Student: The target is a bacterial HTH marR-type domain-containing protein.

Target sequence: MKLLKWLSVTDRFYKIYLDKQLAPYGINSSQHMFLIKICDSPGILQDSMINMFYVHPSNIVRTIAALEKQGMITRSPHEQDKRTCRLYPTDRALSVVEDIRTVCKKTEALLLQDLSESEKNLLTDLLMRAGKNITAELHIERKEEEFDD

Starting binder sequence: GKEEIKRMLRRVERAAKTSAKEFMKLFQEFRKKVSKADLSFAEKLEFYRKAIELAPEASAYAERTGDPYPGSQ

The predicted pose of the binder on its target:
């Protein structure tokens, strides 16, 4: 059970740390990946993000609504399918997104500071393989698995 | 340089009118290049804004032609 303990410890406390670092930008650790993705892929459909981040659809709806209320994104109804919408970043989002990326990179560097480059790569690969095992068992399928960062 | 960034932006502009897939590919390359460029914050922001303003045109092109726009279902 040491593995499951340390997964939980790592996840809980890196999020607490990240919340503190992101607070000056008006967002929290539940929002940053969505905001970055929308800045990277303007016009992305809200529904397509469900599979990208392995999160419950209600979390996507809540997160997108919060980002819109905070003035970080805008919605444009899909012309052919009113059940979804296209998401675009605002000037406010564009003015802070690079700082948010830097915070994320610094947080990763903090977590990994005592690891060699090969250990960093191996850790990422092992976590991804373990994650795929449990998401497959739960019948959670991801249609796009590439990240460019 | 700044001139390379401007050339990349023109490629993004052309792609917005002709290929939504190519637009998104070039947009992401452009964004990464701007992020790493030796430019002031204001200059980077202006380049991002100019490129993002093209996204509605690219998605409208994809909708009219049936070409997939990334994230379209």
């Amino acid at each position: 059970m040491k593995l499951l303990k340390w997964l939980s410890v790592t996840d809980r406390f890196y999020k607490i740390y990240l919340d503190k670092q992101l607070a000056p930008y008006g967002i929290n650790s539940s929002q940053h990946m969505f905001l970055i993705k929308i800045c990277d892929s303007p016009g992305i459909l809200q529904d397509s993000m469900i599979n990208m981040f392995y999160v419950h659809p209600s979390n996507i709806v809540r997160t997108i609504a919060a980002l819109e209320k905070q003035g970080m994104i805008t919605r444009s109804p899909h012309e052919q399918d009113k059940r979804t919408c296209r998401l675009y970043p605002t000037d406010r989002a564009l003015s802070v997104v690079e700082d948010i990326r830097t915070v994320c990179k610094k947080t990763e560097a903090l977590l990994l500071q005592d690891l060699s480059e090969s250990e960093k790569n191996l850790l990422t690969d092992l976590l991804m393989r373990a994650g795929k095992n449990i998401t497959a068992e739960l019948h959670i399928e991801r249609k796009e698995e590439e990240f460019d960062d | 340089g700044k001139e390379e960034i401007k050339r990349m932006l023109r490629r993004v502009e052309r792609a917005a009118k002709t290929s939504a897939k190519e637009f998104m590919k070039l947009f992401q390359e452009f964004r990464k290049k701007v992020s790493k460029a030796d430019l002031s914050f204001a200059e980077k922001l202006e380049f991002y804004r100019k490129a993002i303003e093209l996204a509605p045109e690219a998605s409208a092109y994809a909708e009219r032609t049936g070409d997939p726009y990334p994230g379209s279902q």

Tutor: Every structure and binding outcome here is computed rather than measured.

Student: What happens with arginine in place of the binder's Tyr69?

Tutor: Computed binding goes down. The tyrosine, in a loop, hydrogen-bonds to the backbone of target Pro42 and rests against Gly43. With arginine, the binder has no reliable placement, so its new contacts are unknown. The starting design remains the parent sequence.

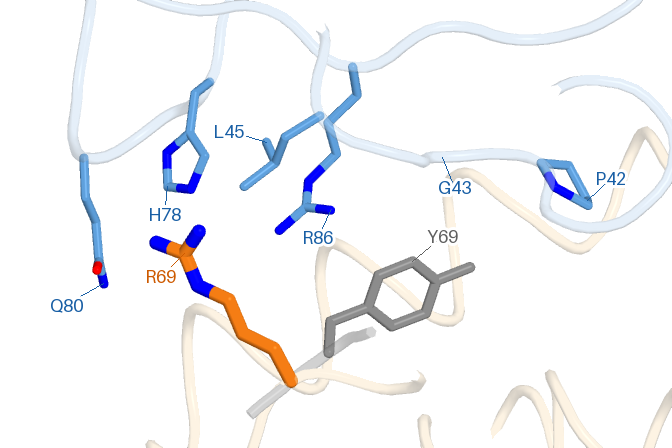
Arginine (orange) in place of Tyr69 (gray), with target residues including Pro42, Gly43 and Arg86 in blue. Throughout, dashed lines are the polar contacts of just the one model drawn; only those that persist from model to model count as bonds in the text.

Student: And arginine in place of Glu63, in helix 3?

Tutor: That is a poorer predicted binder, and it is dropped. Glu63 forms a salt bridge with target Arg86 and a hydrogen bond with His78. The variant's pose is uncertain, but a positive charge facing Arg86 is plausibly repelled.

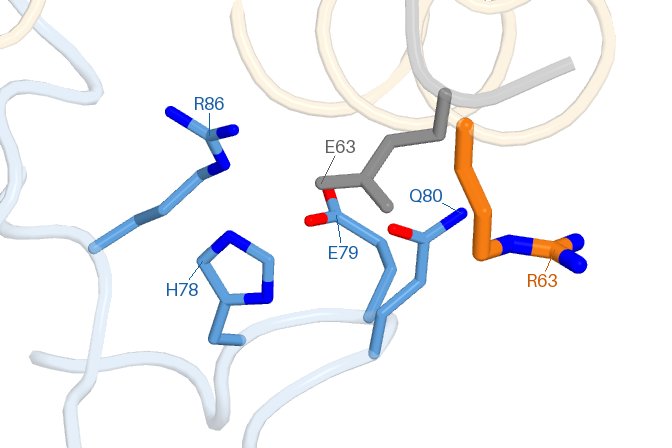
Arginine in place of Glu63, with target His78, Glu79 and Arg86.

Student: What about leucine in place of Gln28, tyrosine in place of Arg31 and serine in place of Gly71?

Tutor: Computed binding falls, so none is kept. In helix 2, Gln28 hydrogen-bonds to target Ser41 and Arg31 pairs with target Asp40, while the loop's Gly71 only grazes the target. Losing those polar contacts may hurt, but the variant's placement is unclear and no mutation can be blamed alone.

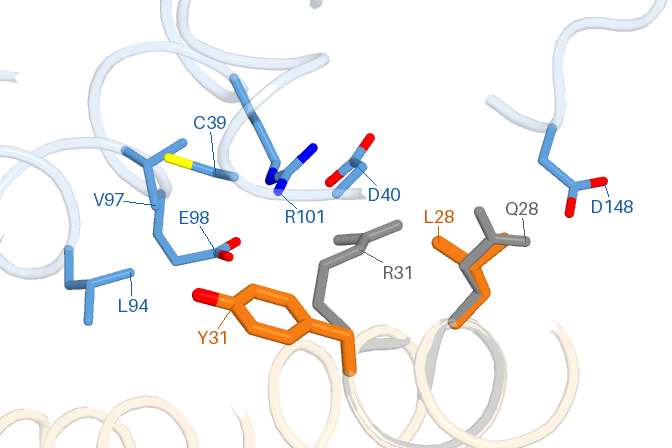
Tyrosine in place of Arg31 and leucine in place of Gln28, overlaid on the earlier pose, with target Asp40, Glu98 and Arg101.

Student: Suppose the step is just tyrosine in place of Gln28.

Tutor: This is a better predicted binder and becomes the parent sequence. The hydrogen bond to target Ser41 gives way to packing against Asp40. Binder Arg31 gains contact with target Leu94 and Val97, and binder Lys32 with Glu98, while other contacts lapse, including binder Ser35's hydrogen bond to Glu98. The gain may reflect this wider shift as well as the ring itself.

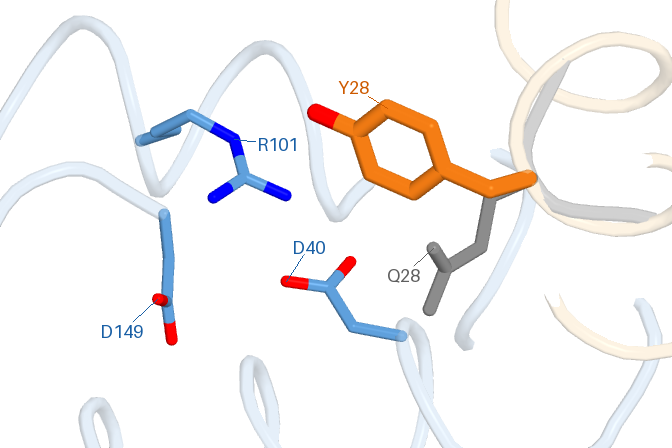
Tyrosine in place of Gln28, with the old binder overlaid on the new pose and target Asp40, Arg101 and Asp149.

Student: How does alanine in place of Ser35 fare?

Tutor: Computed binding is about level, and serine stays. Either side chain at this helix 2 position only brushes target Glu98, so there seems little to lose.

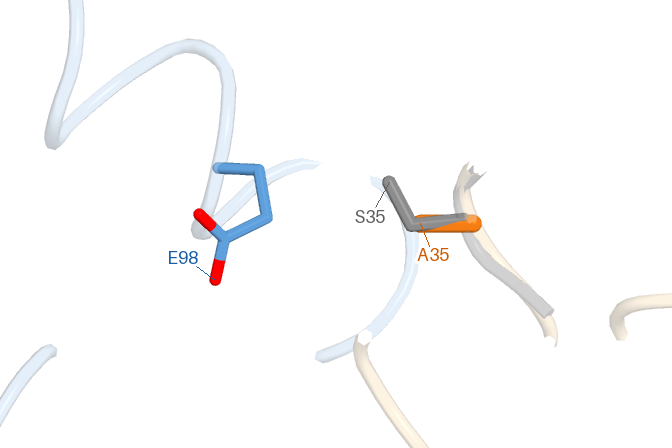
Alanine in place of Ser35, with target Glu98.

Student: And glutamate in place of Tyr69?

Tutor: It makes a poorer predicted binder, so tyrosine stays. The ring lies against target Pro42 and Gly43. The variant cannot be placed with confidence, but glutamate would offer neither a flat surface nor a hydrogen-bond donor for that backbone.

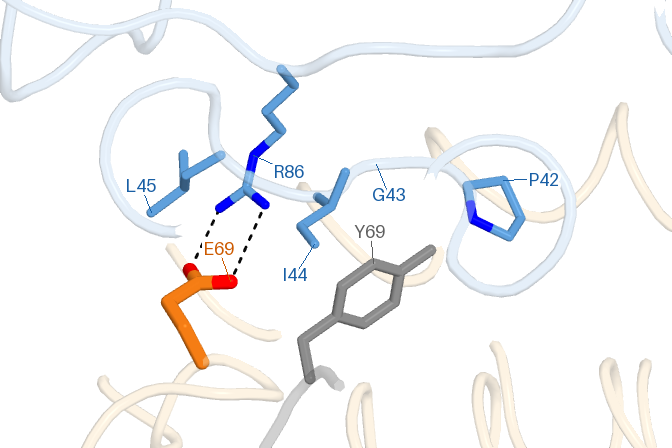
Glutamate in place of Tyr69, with target Pro42, Gly43 and Arg86.

Student: What of phenylalanine in place of Tyr28, leucine in place of Arg31 and valine in place of the binder's Leu45?

Tutor: Computed binding goes down sharply, and the set is discarded. In the parent sequence, Tyr28 touches target Asp40, Leu45 in helix 3 touches target Asp91, and Arg31 forms salt bridges with target Asp40 and Glu98. Leucine cannot make those bridges, which is a plausible cause, though the mutations come together and the new pose is unreliable.

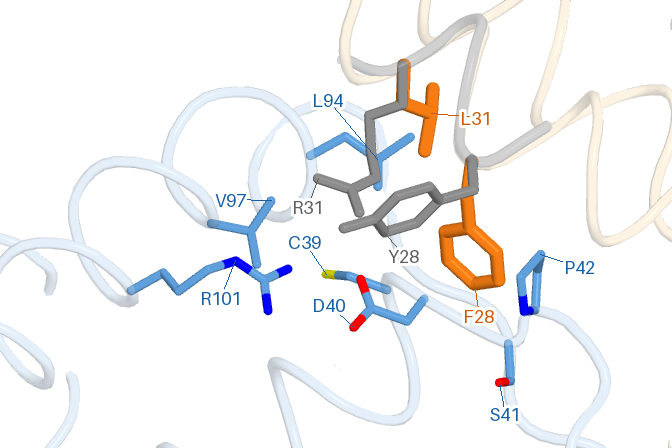
Leucine in place of Arg31 and phenylalanine in place of Tyr28, overlaid on the earlier pose, with target Asp40, Leu94 and Val97.

Student: What does valine in place of Ser59 do?

Tutor: It gives a far better predicted binder, the new parent sequence. Serine, in helix 3, touches target Arg86 and hydrogen-bonds to Tyr88, whereas valine nestles against both. Nonpolar contact with the arginine's stem and the tyrosine's ring apparently outweighs losing that bond and another from binder Gly71's backbone to target Ser48.

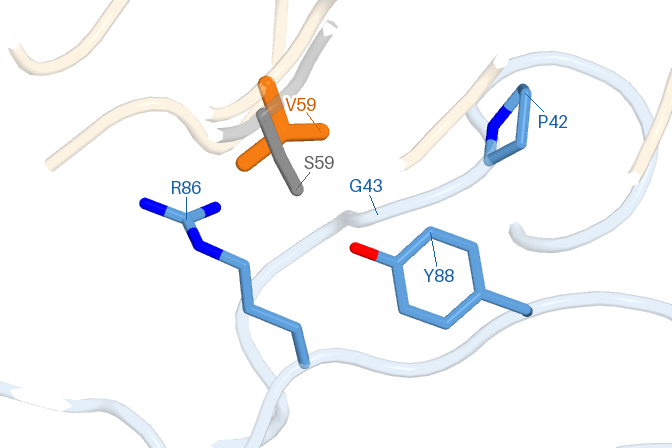
Valine in place of Ser59, with target Pro42, Arg86 and Tyr88.

Student: How about arginine in place of Tyr28, methionine in place of Tyr48 and aspartate in place of Ser72?

Tutor: Computed binding goes up, and all three enter the parent sequence. Where tyrosine leans on target Asp40, Arg28 hydrogen-bonds to its backbone and to Ser41, and pairs with Glu146, despite the target's nearby Lys37. Ser72, in the binder's tail, skims target Leu45, while Asp72 sits against it and forms a salt bridge with Arg86. In helix 3, Met48 gives up tyrosine's packing with target Asp91, Leu94 and Ser95, keeping only slight contact with Leu94. The new charge pairs may explain the gain, but this step cannot apportion credit.

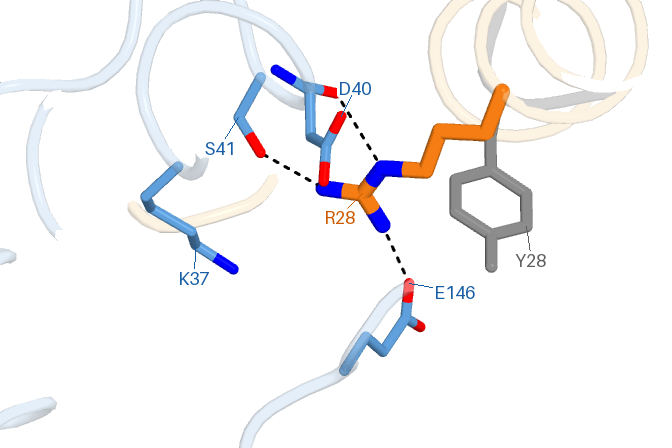
Arginine in place of Tyr28, with the old binder overlaid on the new pose and target Lys37, Asp40, Ser41 and Glu146.

Student: And valine in place of Ile52?

Tutor: Predicted binding hardly moves, so isoleucine stays. From helix 3 it touches target Pro42, Pro89 and Leu94. The shorter valine loses Pro42 but keeps the others, which seems sufficient.

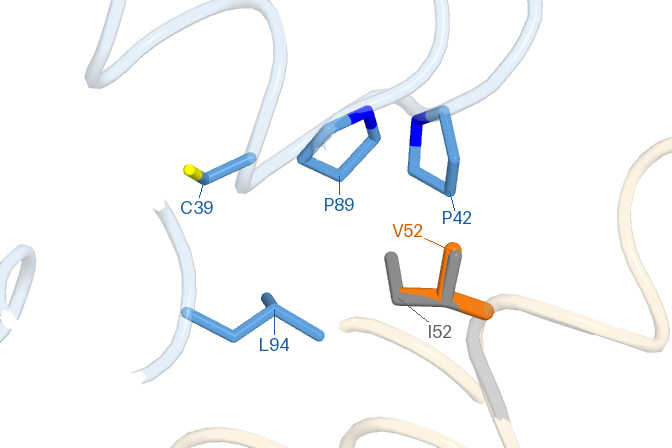
Valine in place of Ile52, with target Pro42, Pro89 and Leu94.

Student: What does alanine in place of Ser35 do in this parent sequence?

Tutor: Computed binding is again about the same, and serine is retained. Here it does hydrogen-bond to target Glu98, which alanine scarcely reaches, so that bond appears dispensable.

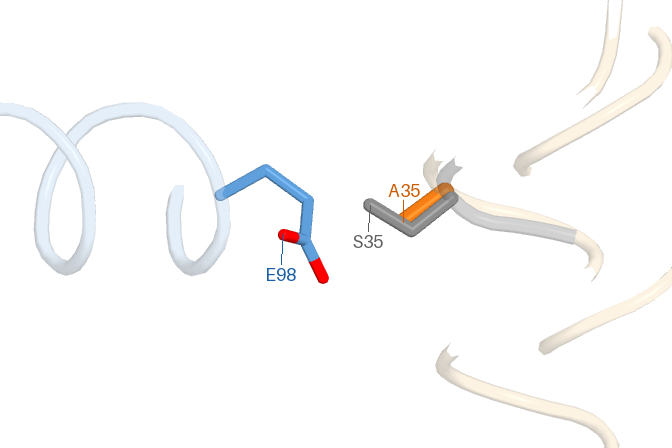
Alanine in place of Ser35, beside target Glu98.

Student: What about glutamate in place of Arg31?

Tutor: The result is a far poorer predicted binder and is set aside. Arg31 now forms salt bridges with target Asp40, Glu98 and Asp148. No dependable pose emerges for the variant, but that acidic cluster probably repels glutamate, even with target Arg101 close by.

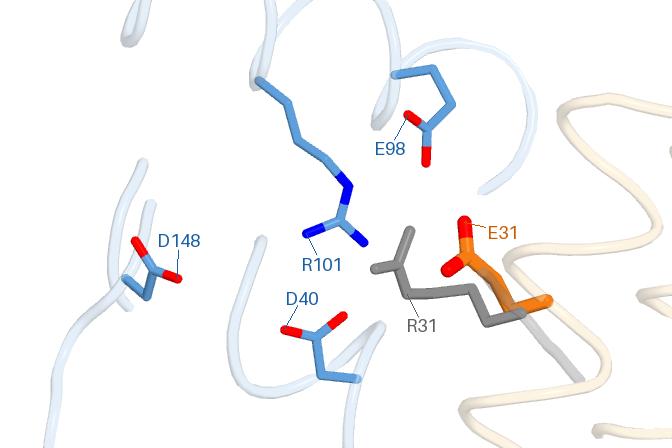
Glutamate in place of Arg31, with target Asp40, Glu98, Arg101 and Asp148.

Student: And aspartate in place of Phe27?

Tutor: Computed binding drops steeply, so phenylalanine stays. Its ring, on helix 2, covers target Asp40 and Pro42, while aspartate only grazes Pro42. Binder Arg31 also loses its bridges to Asp40 and Glu98. A small acid likely both removes packing and disturbs the neighboring charge pairs.

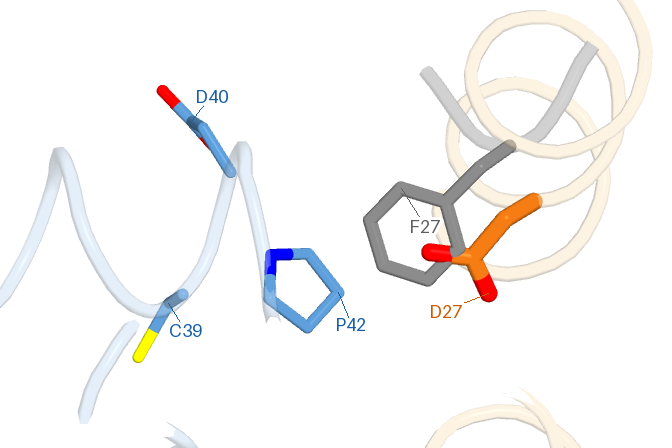
Aspartate in place of Phe27, with target Cys39, Asp40 and Pro42.

Student: How does arginine in place of Pro56 turn out?

Tutor: It is a comparable predicted binder and is not carried forward. Both side chains meet target Tyr88 from helix 3. Arginine adds a hydrogen bond to target Thr74, but binder Ala55 loses contact with Tyr88, so the changes may cancel.

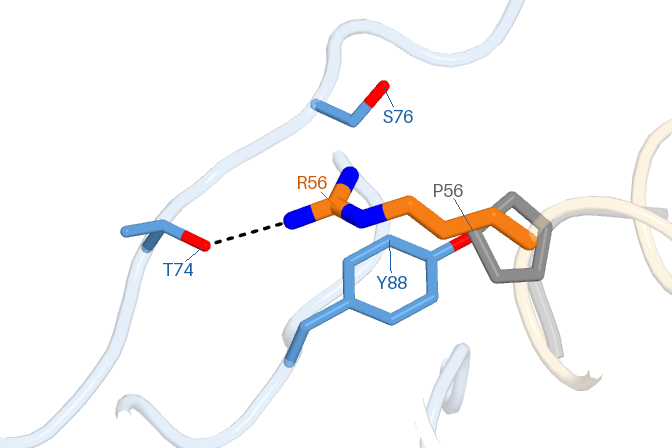
Arginine in place of Pro56, with target Thr74, Ser76 and Tyr88.

Student: What follows from valine in place of Tyr69?

Tutor: Computed binding goes far down, and tyrosine is kept. Valine still touches target Arg86, but loses the backbone hydrogen bond and the packing at target Pro42 and Gly43. With arginine and glutamate also faring worse, the site seems to need tyrosine's combination of ring and hydroxyl.

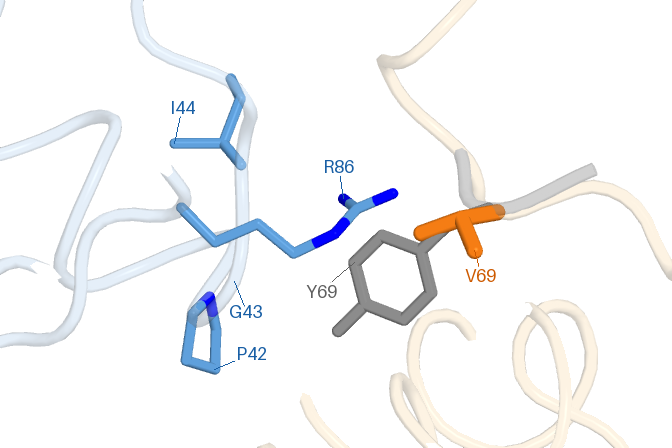
Valine in place of Tyr69, with target Pro42, Gly43 and Arg86.

Student: And alanine in place of Asp72?

Tutor: That variant is a poorer predicted binder. Alanine loses the salt bridge to target Arg86 and most contact with target Leu45, suggesting that aspartate contributes in its own right. The parent sequence stands.

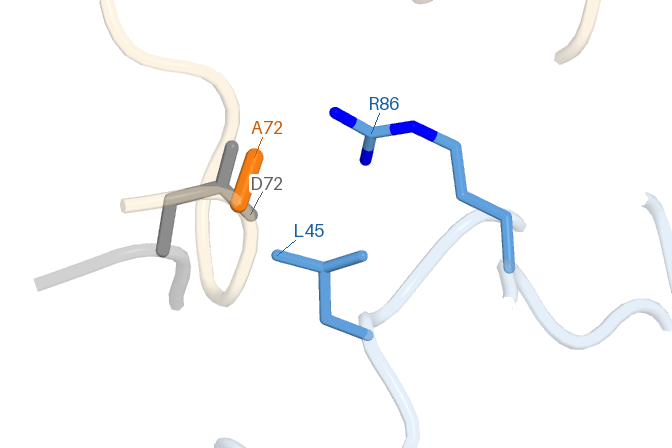
Alanine in place of Asp72, with target Leu45 and Arg86.

Student: Which design comes out best overall?

Tutor: The one carrying Arg28, Met48, Val59 and Asp72, a far better predicted binder than the start.

Its sequence: GKEEIKRMLRRVERAAKTSAKEFMKLFREFRKKVSKADLSFAEKLEFMRKAIELAPEAVAYAERTGDPYPGDQ

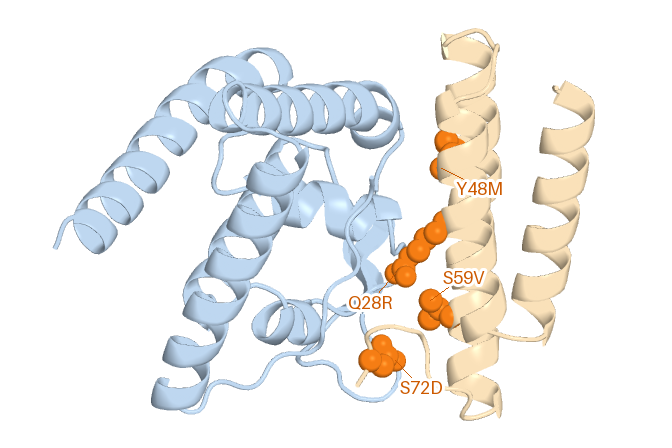
The whole final complex, with the target pale blue, the binder pale orange and side chains that differ from the start as orange spheres.

Student: So what does this target want from a binder?

Tutor: The predictions favor aromatic rings around target Pro42, supplied by binder Phe27 and Tyr69, and arginine at binder position 31 facing the acidic cluster. Around target Arg86, they favor a small nonpolar valine at binder position 59 and acids at 63 and 72. At binder position 28, tyrosine beats glutamine, and arginine looks suitable, though it is seen only alongside other mutations. Binder positions 35, 52 and 56 tolerate the replacements tried. The predictions argue against reversing the charge at 31 or 63, putting an acid at 27, removing the acid at 72, or replacing Tyr69 with a charged or short side chain.